The target is a PPC domain-containing protein from the unclassified Parcubacteria group.

Target sequence: MIVFKKGEDFIPALKRYFQKHKIKSASFFGLGGFLKAELAFYDLKTRKYNEKKFDGPFEVPSLVGNLAQAEGKDFMHIHAVLGKKNFQAFGGHLLSATVGGTLELTILPEAGLSRKLDKGTGLRLLNI

Starting nanobody, numbered straight along the chain rather than by an antibody scheme: QVQLVESGGGLVQAGDSLRLACAASGITSSPYAMGWFRQAPGKEREYIARIKWREGIAYYADSVKGRYTISRDNAKNTAYLQMNSLKPEDTANYYCAAKLQPYSGTSAELYDYWGQGTQVTVSS

Here is the predicted structure of the unmutated complex.
């Protein structure tokens, strides 16, 4: 279990954590809050990310992801659900986020996860 | 192996222009973005600019907005940084970087590959 503090830039902070602890493969999930976030939707036809910034604050009832190796580099794939104060929820691929009150992340070890470019989608998919 | 090689640095006078190039080799697929950072002696690396590789959309730090232009040549796997109206405070080692993943932040930790740097010195 790891905890991120209010105001932290979540993506680079998580990347630093994996590098510091020499973790190369993992599954992870968590909950908490974001002050702001940027999400993406991948259009399979155009092979482009449709990206949007969202000003919070948000509840984060669900954040899921994994860490794998792609071309010898750490590759984090993260999706999040954001809850508004009226309890409507939306989500997508997470590009960036600033931690709200807290973010609590459970990390499960994985063995040898890798990704390679899939020509059919244009995405770096898990090679299992 | 992926290699990024910067070129075009040098000694210039205030008000001059320079164009830096960053040639990428060994990449099996196009990166999500390429960017430029700089580091003056005793200071942290500073984000300068990035370009989304497929889309060609450019982003700039406030410190260089209006003076610098980032561009790319997909056929040569090369990114360029045109630097105009150079000031002594622009003196730094300039690093090219590439990132594989669609992270939107400006943090250096988001970039997977780095060049060795090219020195730009701007005299008054």
């Amino acid at each position: 279990m790891i905890v991120f503090k209010k105001g932290e830039d979540f993506i680079p902070a998580l990347k630093r954590y994996f590098q510091k602890h020499k973790i190369k493969s993992a599954s992870f999930f968590g909950l908490g809050g974001f002050l702001k976030a940027e999400l993406a939707f991948y259009d399979l036809k155009t092979r482009k990310y449709n990206e949007k910034k969202f000003d919070g604050p948000f509840e984060v009832p669900s954040l899921v992801g994994n860490l794998a190796q792609a071309e010898g580099k750490d590759f984090m794939h993260i999706h999040a659900v954001l809850g508004k104060k009226n309890f409507q929820a939306f989500g997508g691929h997470l590009l960036s986020a600033t931690v709200g009150g807290t973010l609590e992340l459970t990390i499960l070890p994985e063995a040898g996860l890798s990704r390679k470019l899939d020509k059919g989608t244009g995405l770096r998919l898990l090679n299992i | 192996q992926v290699q990024l090689v910067e070129s075009g640095g040098g000694l210039v006078q205030a008000g001059d222009s320079l164009r830096l190039a960053c040639a990428a080799s060994g990449i099996t697929s196009s990166p999500y973005a390429m960017g430029w950072f700089r580091q003056a002696p005793g200071k942290e690396r500073e984000y300068i600019a990035r370009i989304k590789w497929r889309e060609g959309i450019a982003y700039y730090a406030d410190s260089v907005k209006g003076r610098y232009t980032i561009s790319r040549d997909n056929a040569k796997n090369t990114a360029y940084l045109q630097m105009n109206s150079l000031k002594p405070e622009d003196t730094a080692n300039y690093y090219c970087a590439a990132k594989l993943q669609p992270y939107s932040g400006t943090s250096a930790e988001l970039y997977d590959y780095w060049g060795q740097g090219t020195q730009v010195t701007v005299s008054s």

Every structure and every ranking here comes from computer prediction; nothing has been measured at the bench.

What happens when two CDR3 contact residues change together, Tyr103→Phe and Asp112→Tyr? In the starting nanobody, our first parent sequence, Tyr103 packs against the target's Ile11 and Met76 and hydrogen-bonds to the backbone of Met76. Asp112 forms a salt bridge with the target's Lys15 and packs on Lys73. The mutant ranks lower, so the parent sequence stays. Phe103 keeps its packing and adds Leu95, but loses the hydrogen bond. Tyr112 packs on Lys15, Lys73 and Asp74 and bonds to the backbone of Asp74. Losing a negative charge beside two lysines may be part of the cost.

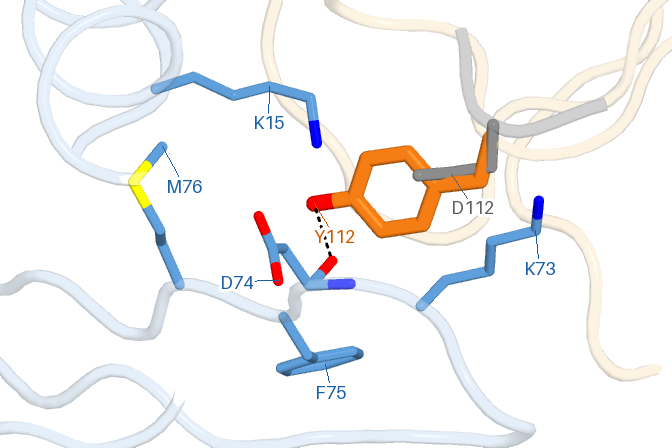
Asp112→Tyr near the target's Lys15, Lys73 and Asp74, with the old side chain in gray, the new one in orange and target residues in blue. The close-ups each come from a single predicted structure, whose polar contacts are dashed; only those that persist from model to model count as bonds in the text.

Can position 103 carry a positive charge? This mutant combines Tyr103→Arg with Leu110→Tyr, also in CDR3, where the leucine only grazes the target's Ile11, Pro12 and Lys15. It ranks far lower, and the model finds no placement it trusts, so there are no new contacts to read. Arginine's charge probably sits poorly beside the oily Ile11 and Met76, though the two mutations are not separated.

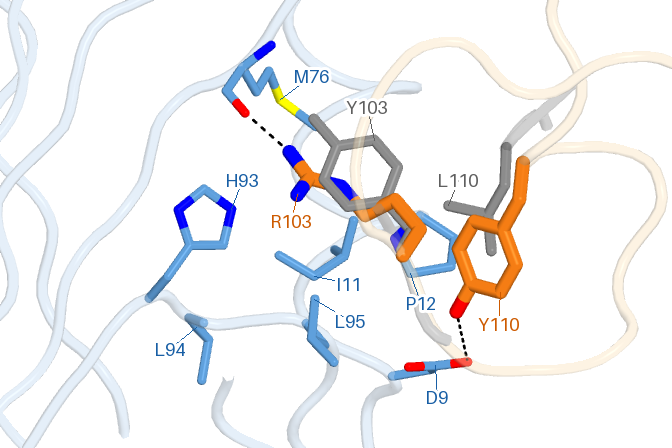
Tyr103→Arg and Leu110→Tyr, with the target's Ile11, Pro12, Met76 and Leu95 among the residues drawn.

How do Gln101→His and Ser104→Arg fare in the middle of CDR3? The side chain of Gln101 hydrogen-bonds to the backbones of the target's Asp74 and Met76 and packs on Phe75. Ser104 hydrogen-bonds to the target's Glu38 and Ser96, while its backbone pairs with that of Leu95. The mutant ranks lower. His101 keeps only the bond to Met76, packing there and on Phe75. Arg104 gains salt bridges with Glu38 and Glu51 and keeps the backbone pairing. Those new charge pairs don't make up the difference, perhaps because arginine is so much bulkier than serine.

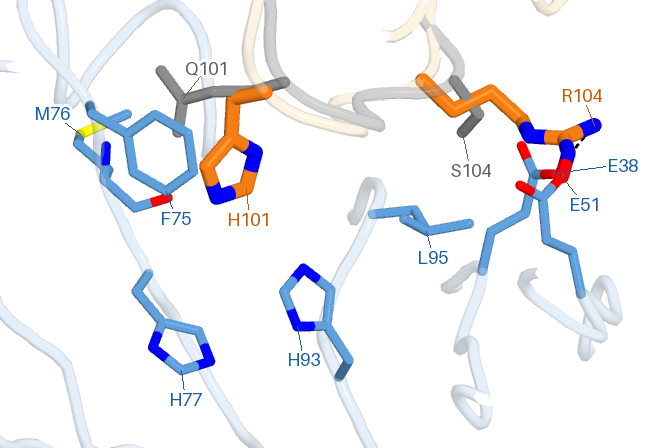
Ser104→Arg and Gln101→His beside the target's Glu38, Glu51, Phe75, Met76 and Leu95.

Does Ser104 need its polar group? Ser104→Val tests this alongside Tyr113→Glu, which replaces a tyrosine that packs on the target's Lys73 and hydrogen-bonds to the backbone of Glu71. The mutant ranks lower. Val104 packs on Glu38 and Leu95 and keeps the backbone pairing, but its side chain makes no hydrogen bonds. Glu113 gains a salt bridge with Lys73. The likelier weakness is valine's inability to bond with Glu38 and Ser96, but Glu113 could also contribute.

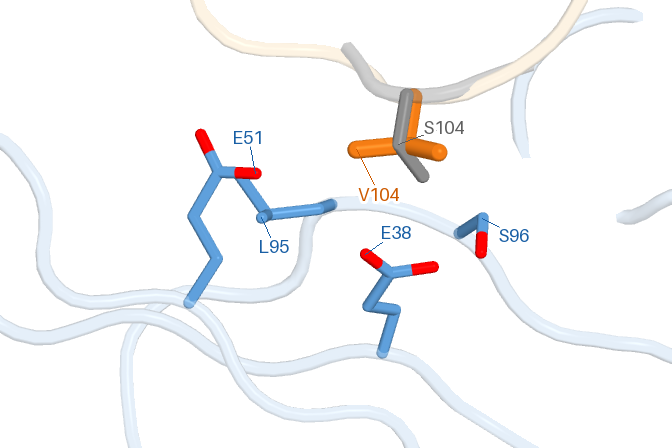
Ser104→Val near the target's Glu38, Leu95 and Ser96.

What do two new lysines do, Thr28→Lys in CDR1 and Asp112→Lys in CDR3? Thr28 hydrogen-bonds to the target's Glu71, and Asp112 sits between Lys15 and Lys73. The mutant ranks far lower, with no reliable pose. Lys112 would put a third positive charge beside those two lysines, so repulsion is a reasonable suspicion.

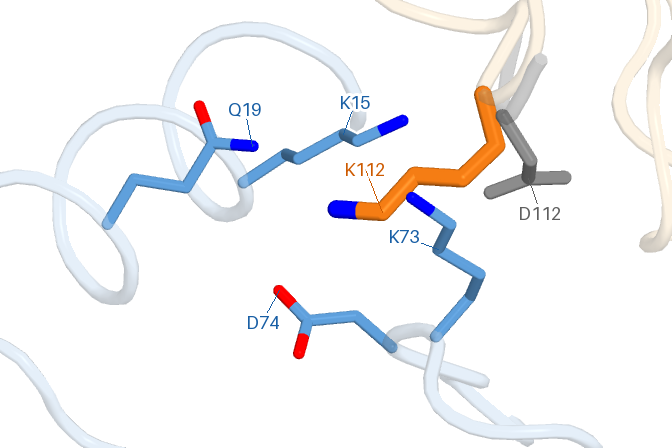
Asp112→Lys near the target's Lys15, Lys73 and Asp74.

Which matters more, side-chain size or contact count, when Tyr32→Ser in CDR1 joins Pro102→Val in CDR3? Tyr32 hydrogen-bonds to the target's Glu51, and Pro102 packs on Tyr49, His93 and Leu95. This mutant ranks higher, and both mutations pass into the parent sequence. Ser32 has no steady contact, while Val102 keeps Tyr49 and Leu95 but not His93. Nearby, Leu100 now packs on Lys73 and Gln101 on Met76, though Tyr113 loses its bond to the backbone of Glu71. These mixed changes don't clearly explain the gain.

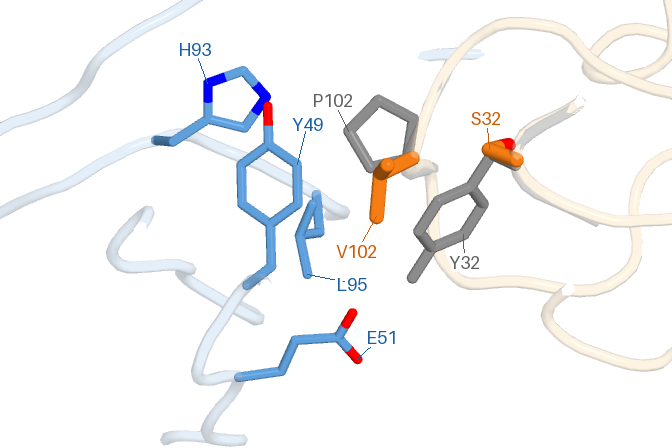
Pro102→Val and Tyr32→Ser beside the target's Tyr49, Glu51, His93 and Leu95.

Could an aromatic ring at 101 suit the target's Phe75? Gln101→Phe is paired with Ser104→Arg. In the new parent sequence, Gln101 packs on Phe75 and Met76 and bonds to the backbone of Met76; Ser104 keeps its earlier contacts. The mutant ranks lower. Phe101 packs on Phe75 alone, while Arg104 again forms salt bridges with Glu38 and Glu51. Phenylalanine's side chain cannot hydrogen-bond, which may hurt, but Arg104 shares the suspicion.

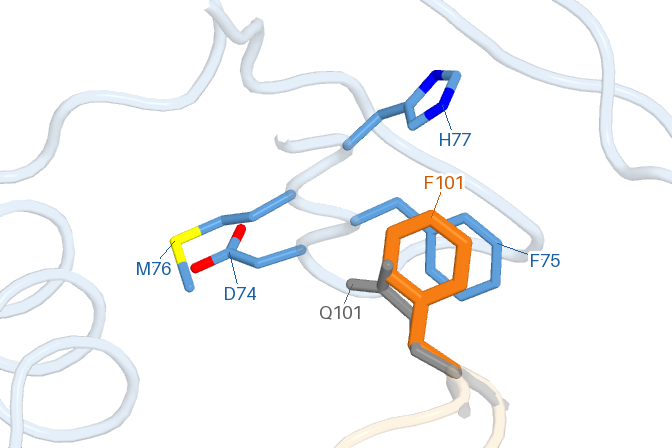
Gln101→Phe near the target's Asp74, Phe75 and Met76.

What if Ser104 becomes its closest larger relative? Ser104→Thr comes with Arg54→Asn in CDR2, where the arginine now only skims the target's Thr46 and Arg47. The mutant ranks higher, and both mutations are carried forward. Thr104 keeps the hydrogen bonds to Glu38 and Ser96 and the backbone pairing, and it also packs on Glu38 and Leu95. Asn54 has no steady contact. Threonine's extra methyl group is a plausible source of the gain, though Asn54 may contribute.

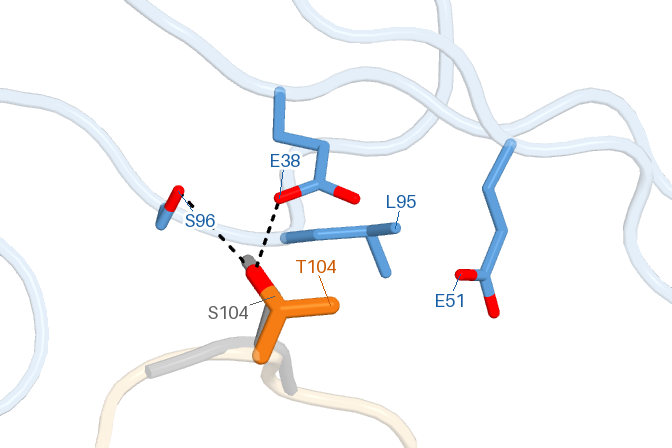
Ser104→Thr near the target's Glu38, Leu95 and Ser96.

How much rests on two small serines? Ser29→Gly removes a CDR1 side chain that hydrogen-bonds to the target's Glu71 and Arg124, and Ser107→Leu enlarges a CDR3 residue that packs on Pro12. The mutant ranks far lower, and its pose is too uncertain to give contacts. Glycine has no side chain to make those bonds, a likely loss, but the effect of Leu107 can't be separated from it.

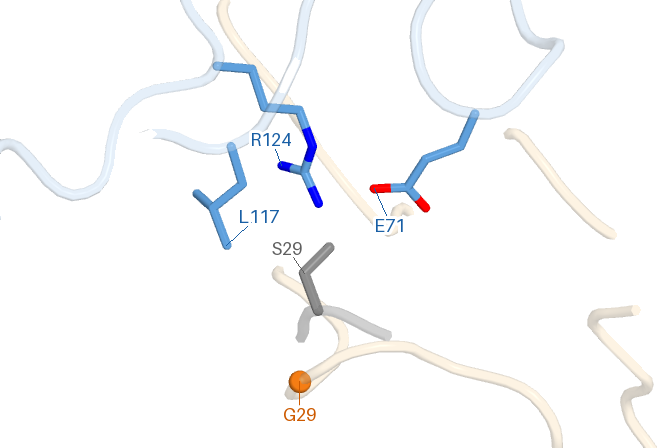
Ser29→Gly laid onto the parent pose, near the target's Glu71, Leu117 and Arg124.

Can position 104 trade its hydroxyl for more oil? Thr104→Ile is tried with Ser107→Ala. Thr104 bonds to the target's Glu38 and Ser96, and Ser107 packs on Pro12. The mutant ranks far lower, without a dependable pose. As with Val104, isoleucine's side chain cannot hydrogen-bond, which probably counts against it.

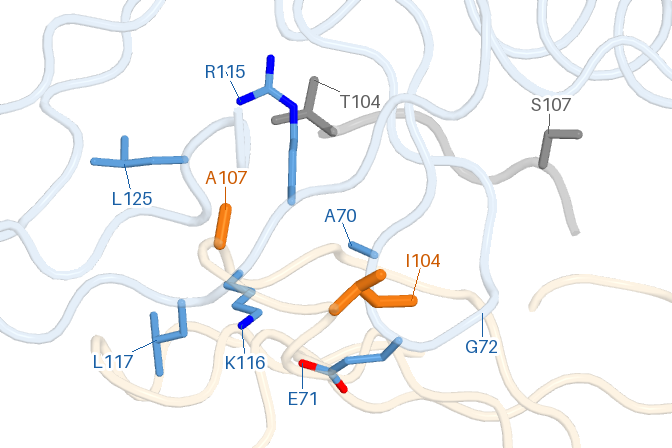
Thr104→Ile and Ser107→Ala laid onto the parent pose, with the target's Ala70, Glu71 and Leu117 among the residues drawn.

What about Leu100→Pro together with Tyr103→Arg? Leu100 packs on the target's Ala70, Lys73 and Arg124. Tyr103 packs on Ile11, Met76 and Leu95 and bonds to the backbone of Met76. The mutant ranks far lower, and again no pose can be trusted. Arg103 would bring charge to a largely oily patch, a likely problem, while the part played by Pro100 stays open.

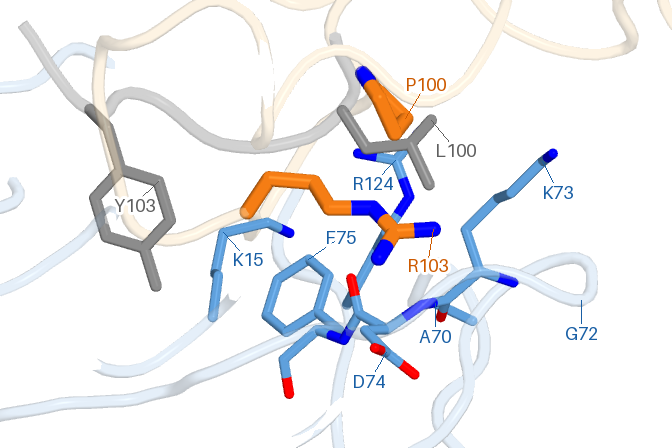
Tyr103→Arg and Leu100→Pro laid onto the parent pose, with the target's Ala70, Lys73, Phe75 and Arg124 among the residues drawn.

Would a larger oily side chain at 100 reach further? Leu100→Phe is combined with Tyr113→His, whose tyrosine packs on the target's Lys73. The mutant ranks far lower. Phe100 holds no steady contact, whereas His113 still packs on Lys73. Ser29 loses its bond to Glu71, and Asp112 no longer packs on Lys73. Phenylalanine may simply be too big for leucine's place, although His113 isn't cleared.

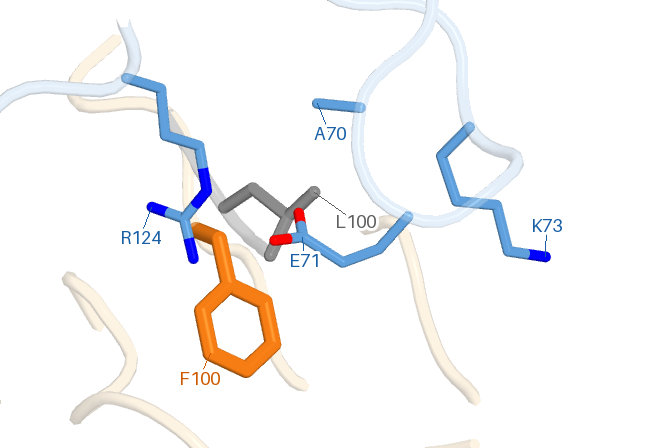
Leu100→Phe near the target's Ala70, Glu71, Lys73 and Arg124.

Can the aromatic residue move along the loop, with Gln101→Tyr and Tyr103→Phe? Gln101 packs on the target's Phe75 and Met76 and bonds to the backbone of Met76, which Tyr103 also does. The mutant ranks far lower, with no settled pose. That leaves no contacts to explain the drop or to show which mutation matters more.

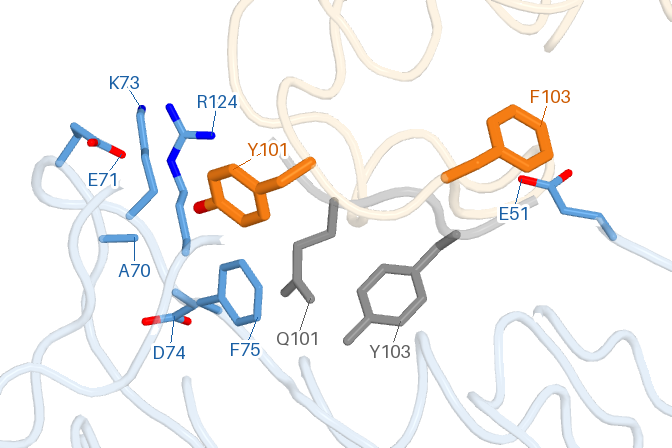
Gln101→Tyr and Tyr103→Phe, with the target's Glu71, Lys73, Asp74 and Phe75 among the residues drawn.

Does Thr104→Ile behave differently with a longer neighbor, Ser107→Met? The old residues are the same: Thr104 bonding to the target's Glu38 and Ser96, Ser107 packing on Pro12. The mutant ranks far lower, and the model can't place it with confidence. Ile104, unable to replace threonine's side-chain hydrogen bonds, is the shared suspect in both pairings, but it is never tested alone.

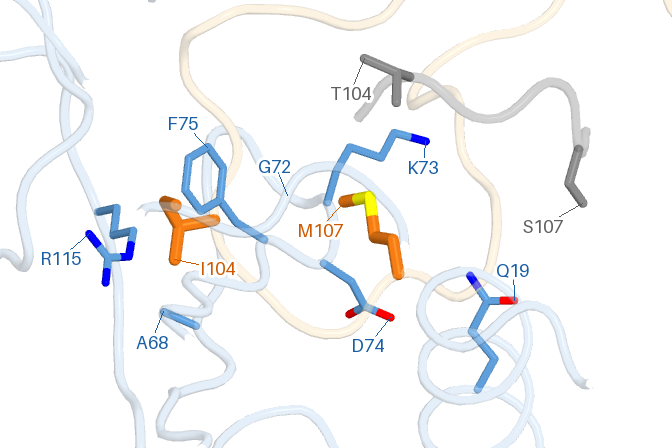
Thr104→Ile and Ser107→Met laid onto the parent pose, with the target's Lys73, Asp74 and Phe75 among the residues drawn.

Is histidine at 101 any different in this parent sequence? Gln101→His appears with Thr28→Lys, at a position that now just brushes the target's Glu71. The mutant ranks lower. Lys28 brushes Glu71 in the same way. His101 keeps the bond to the backbone of Met76 and packs on Phe75 and His93, while Tyr103 loses Leu95. Elsewhere, Asp112 regains its salt bridge with Lys15, and the backbones of Leu100 and Glu109 bond to Arg124 and Lys15. With so many contacts added, the list doesn't explain the drop.

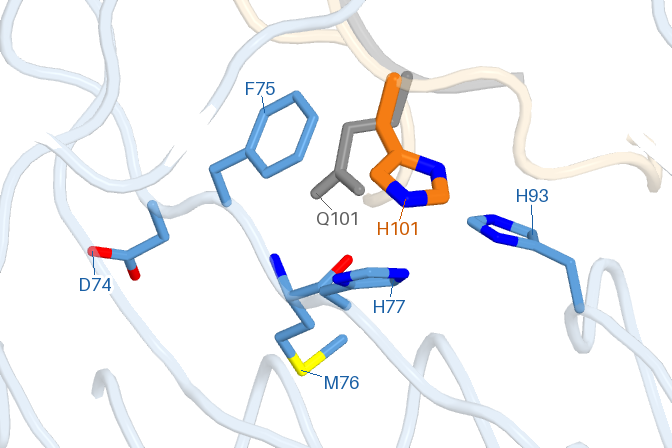
Gln101→His near the target's Phe75, Met76 and His93.

What if the charge at 109 is reversed? Glu109→Arg, in CDR3, replaces a residue that packs on the target's Pro12 and Arg16 and forms a salt bridge with Arg16. It comes with Leu100→Phe. The mutant ranks far lower. Arg109 bonds to Gln19 but sits close to Arg16, and Phe100 merely skims Arg124. Repulsion between the two arginines is a likely cost, with Phe100 a possible second one.

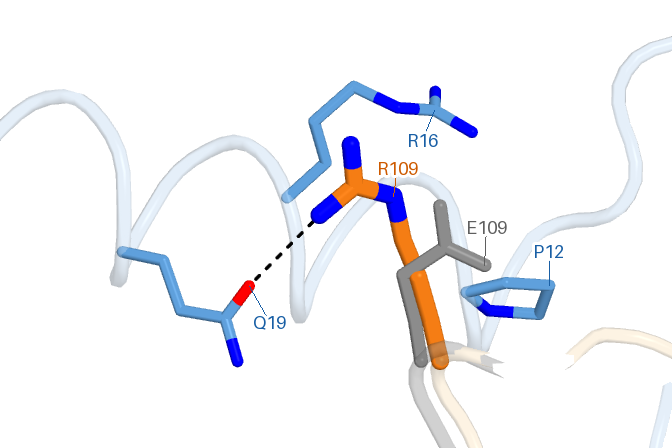
Glu109→Arg beside the target's Pro12, Arg16 and Gln19.

Can the largest aromatic side chain fit at 103? Tyr103→Trp is made with Val102→Pro, which restores the original proline. Val102 packs on the target's Tyr49 and Leu95; Tyr103 packs on Ile11, Met76 and Leu95 and bonds to the backbone of Met76. The mutant ranks higher, and both mutations join the parent sequence. Pro102 touches the same two residues as valine. Trp103 keeps all three packing partners but not the hydrogen bond. Tryptophan's larger aromatic surface may more than compensate, though Pro102 could share the credit.

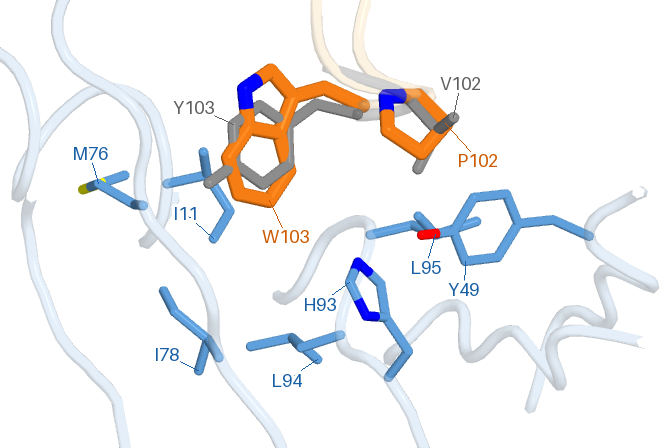
Tyr103→Trp and Val102→Pro near the target's Ile11, Tyr49, Met76 and Leu95.

Can residues at the edge be recruited, with Pro31→Leu in CDR1 and Asn54→Arg in CDR2? Neither old side chain has a steady contact with the target. The mutant ranks level with the parent sequence, which is kept. Leu31 still touches nothing steadily, and Arg54 only skims Arg47, whose like charge offers it little. Glu109 loses its packing on Pro12.

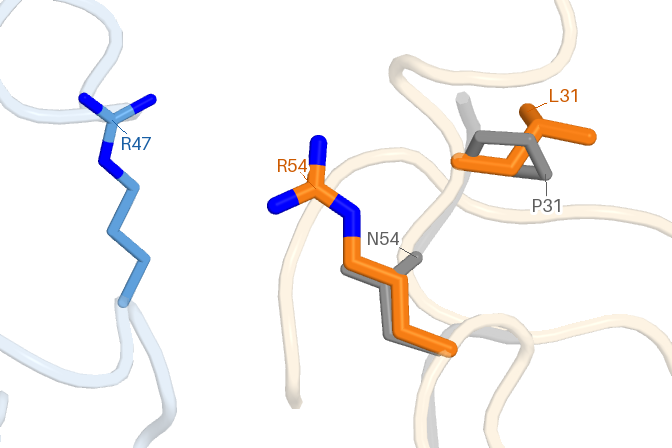
Asn54→Arg and Pro31→Leu, with the target's Arg47 drawn.

The best design is therefore the parent sequence with Pro102 and Trp103 in place. It differs from the starting nanobody by Tyr32→Ser, Arg54→Asn, Tyr103→Trp and Ser104→Thr, and it ranks far higher.

Final sequence: QVQLVESGGGLVQAGDSLRLACAASGITSSPSAMGWFRQAPGKEREYIARIKWNEGIAYYADSVKGRYTISRDNAKNTAYLQMNSLKPEDTANYYCAAKLQPWTGTSAELYDYWGQGTQVTVSS

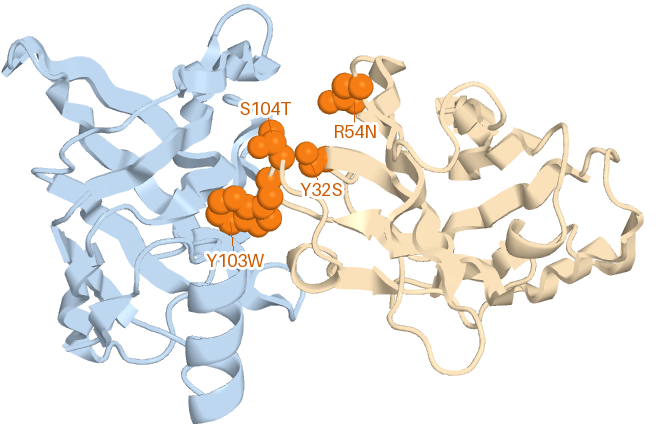
The whole final complex, with the target in pale blue, the nanobody in pale orange and the side chains that differ from the start as orange spheres.

What does this target want from a binder? The predictions favor a CDR3 that carries most of the interface. At 103 they favor a large aromatic side chain against the target's Ile11, Met76 and Leu95, with tryptophan in the best design; arginine fails in both pairings. At 104 they favor a small side chain with a hydroxyl, facing Glu38 and Ser96. Threonine does best, while valine, isoleucine and arginine all sit in lower-ranked mutants.

Glutamine is the choice at 101, where it packs on Phe75 and Met76 and bonds to the backbone of Met76; histidine, phenylalanine and tyrosine don't improve on it in any pairing. Leucine looks best at 100. Either proline or valine can serve at 102, against Tyr49 and Leu95.

Charge needs matching. Acidic residues suit 109, facing Arg16, and 112, near Lys15 and Lys73, while positive replacements there appear only in mutants that rank far lower. In CDR2, Lys52 forms a salt bridge with Glu51 but is never varied. Ser29 and Ser107 are best left alone for now, since their mutations always come with others. Positions 31, 32 and 54 seem more tolerant, and adding bulk or charge at the edge promises little. Because nearly every lesson comes from paired mutations, single changes would be the best next test.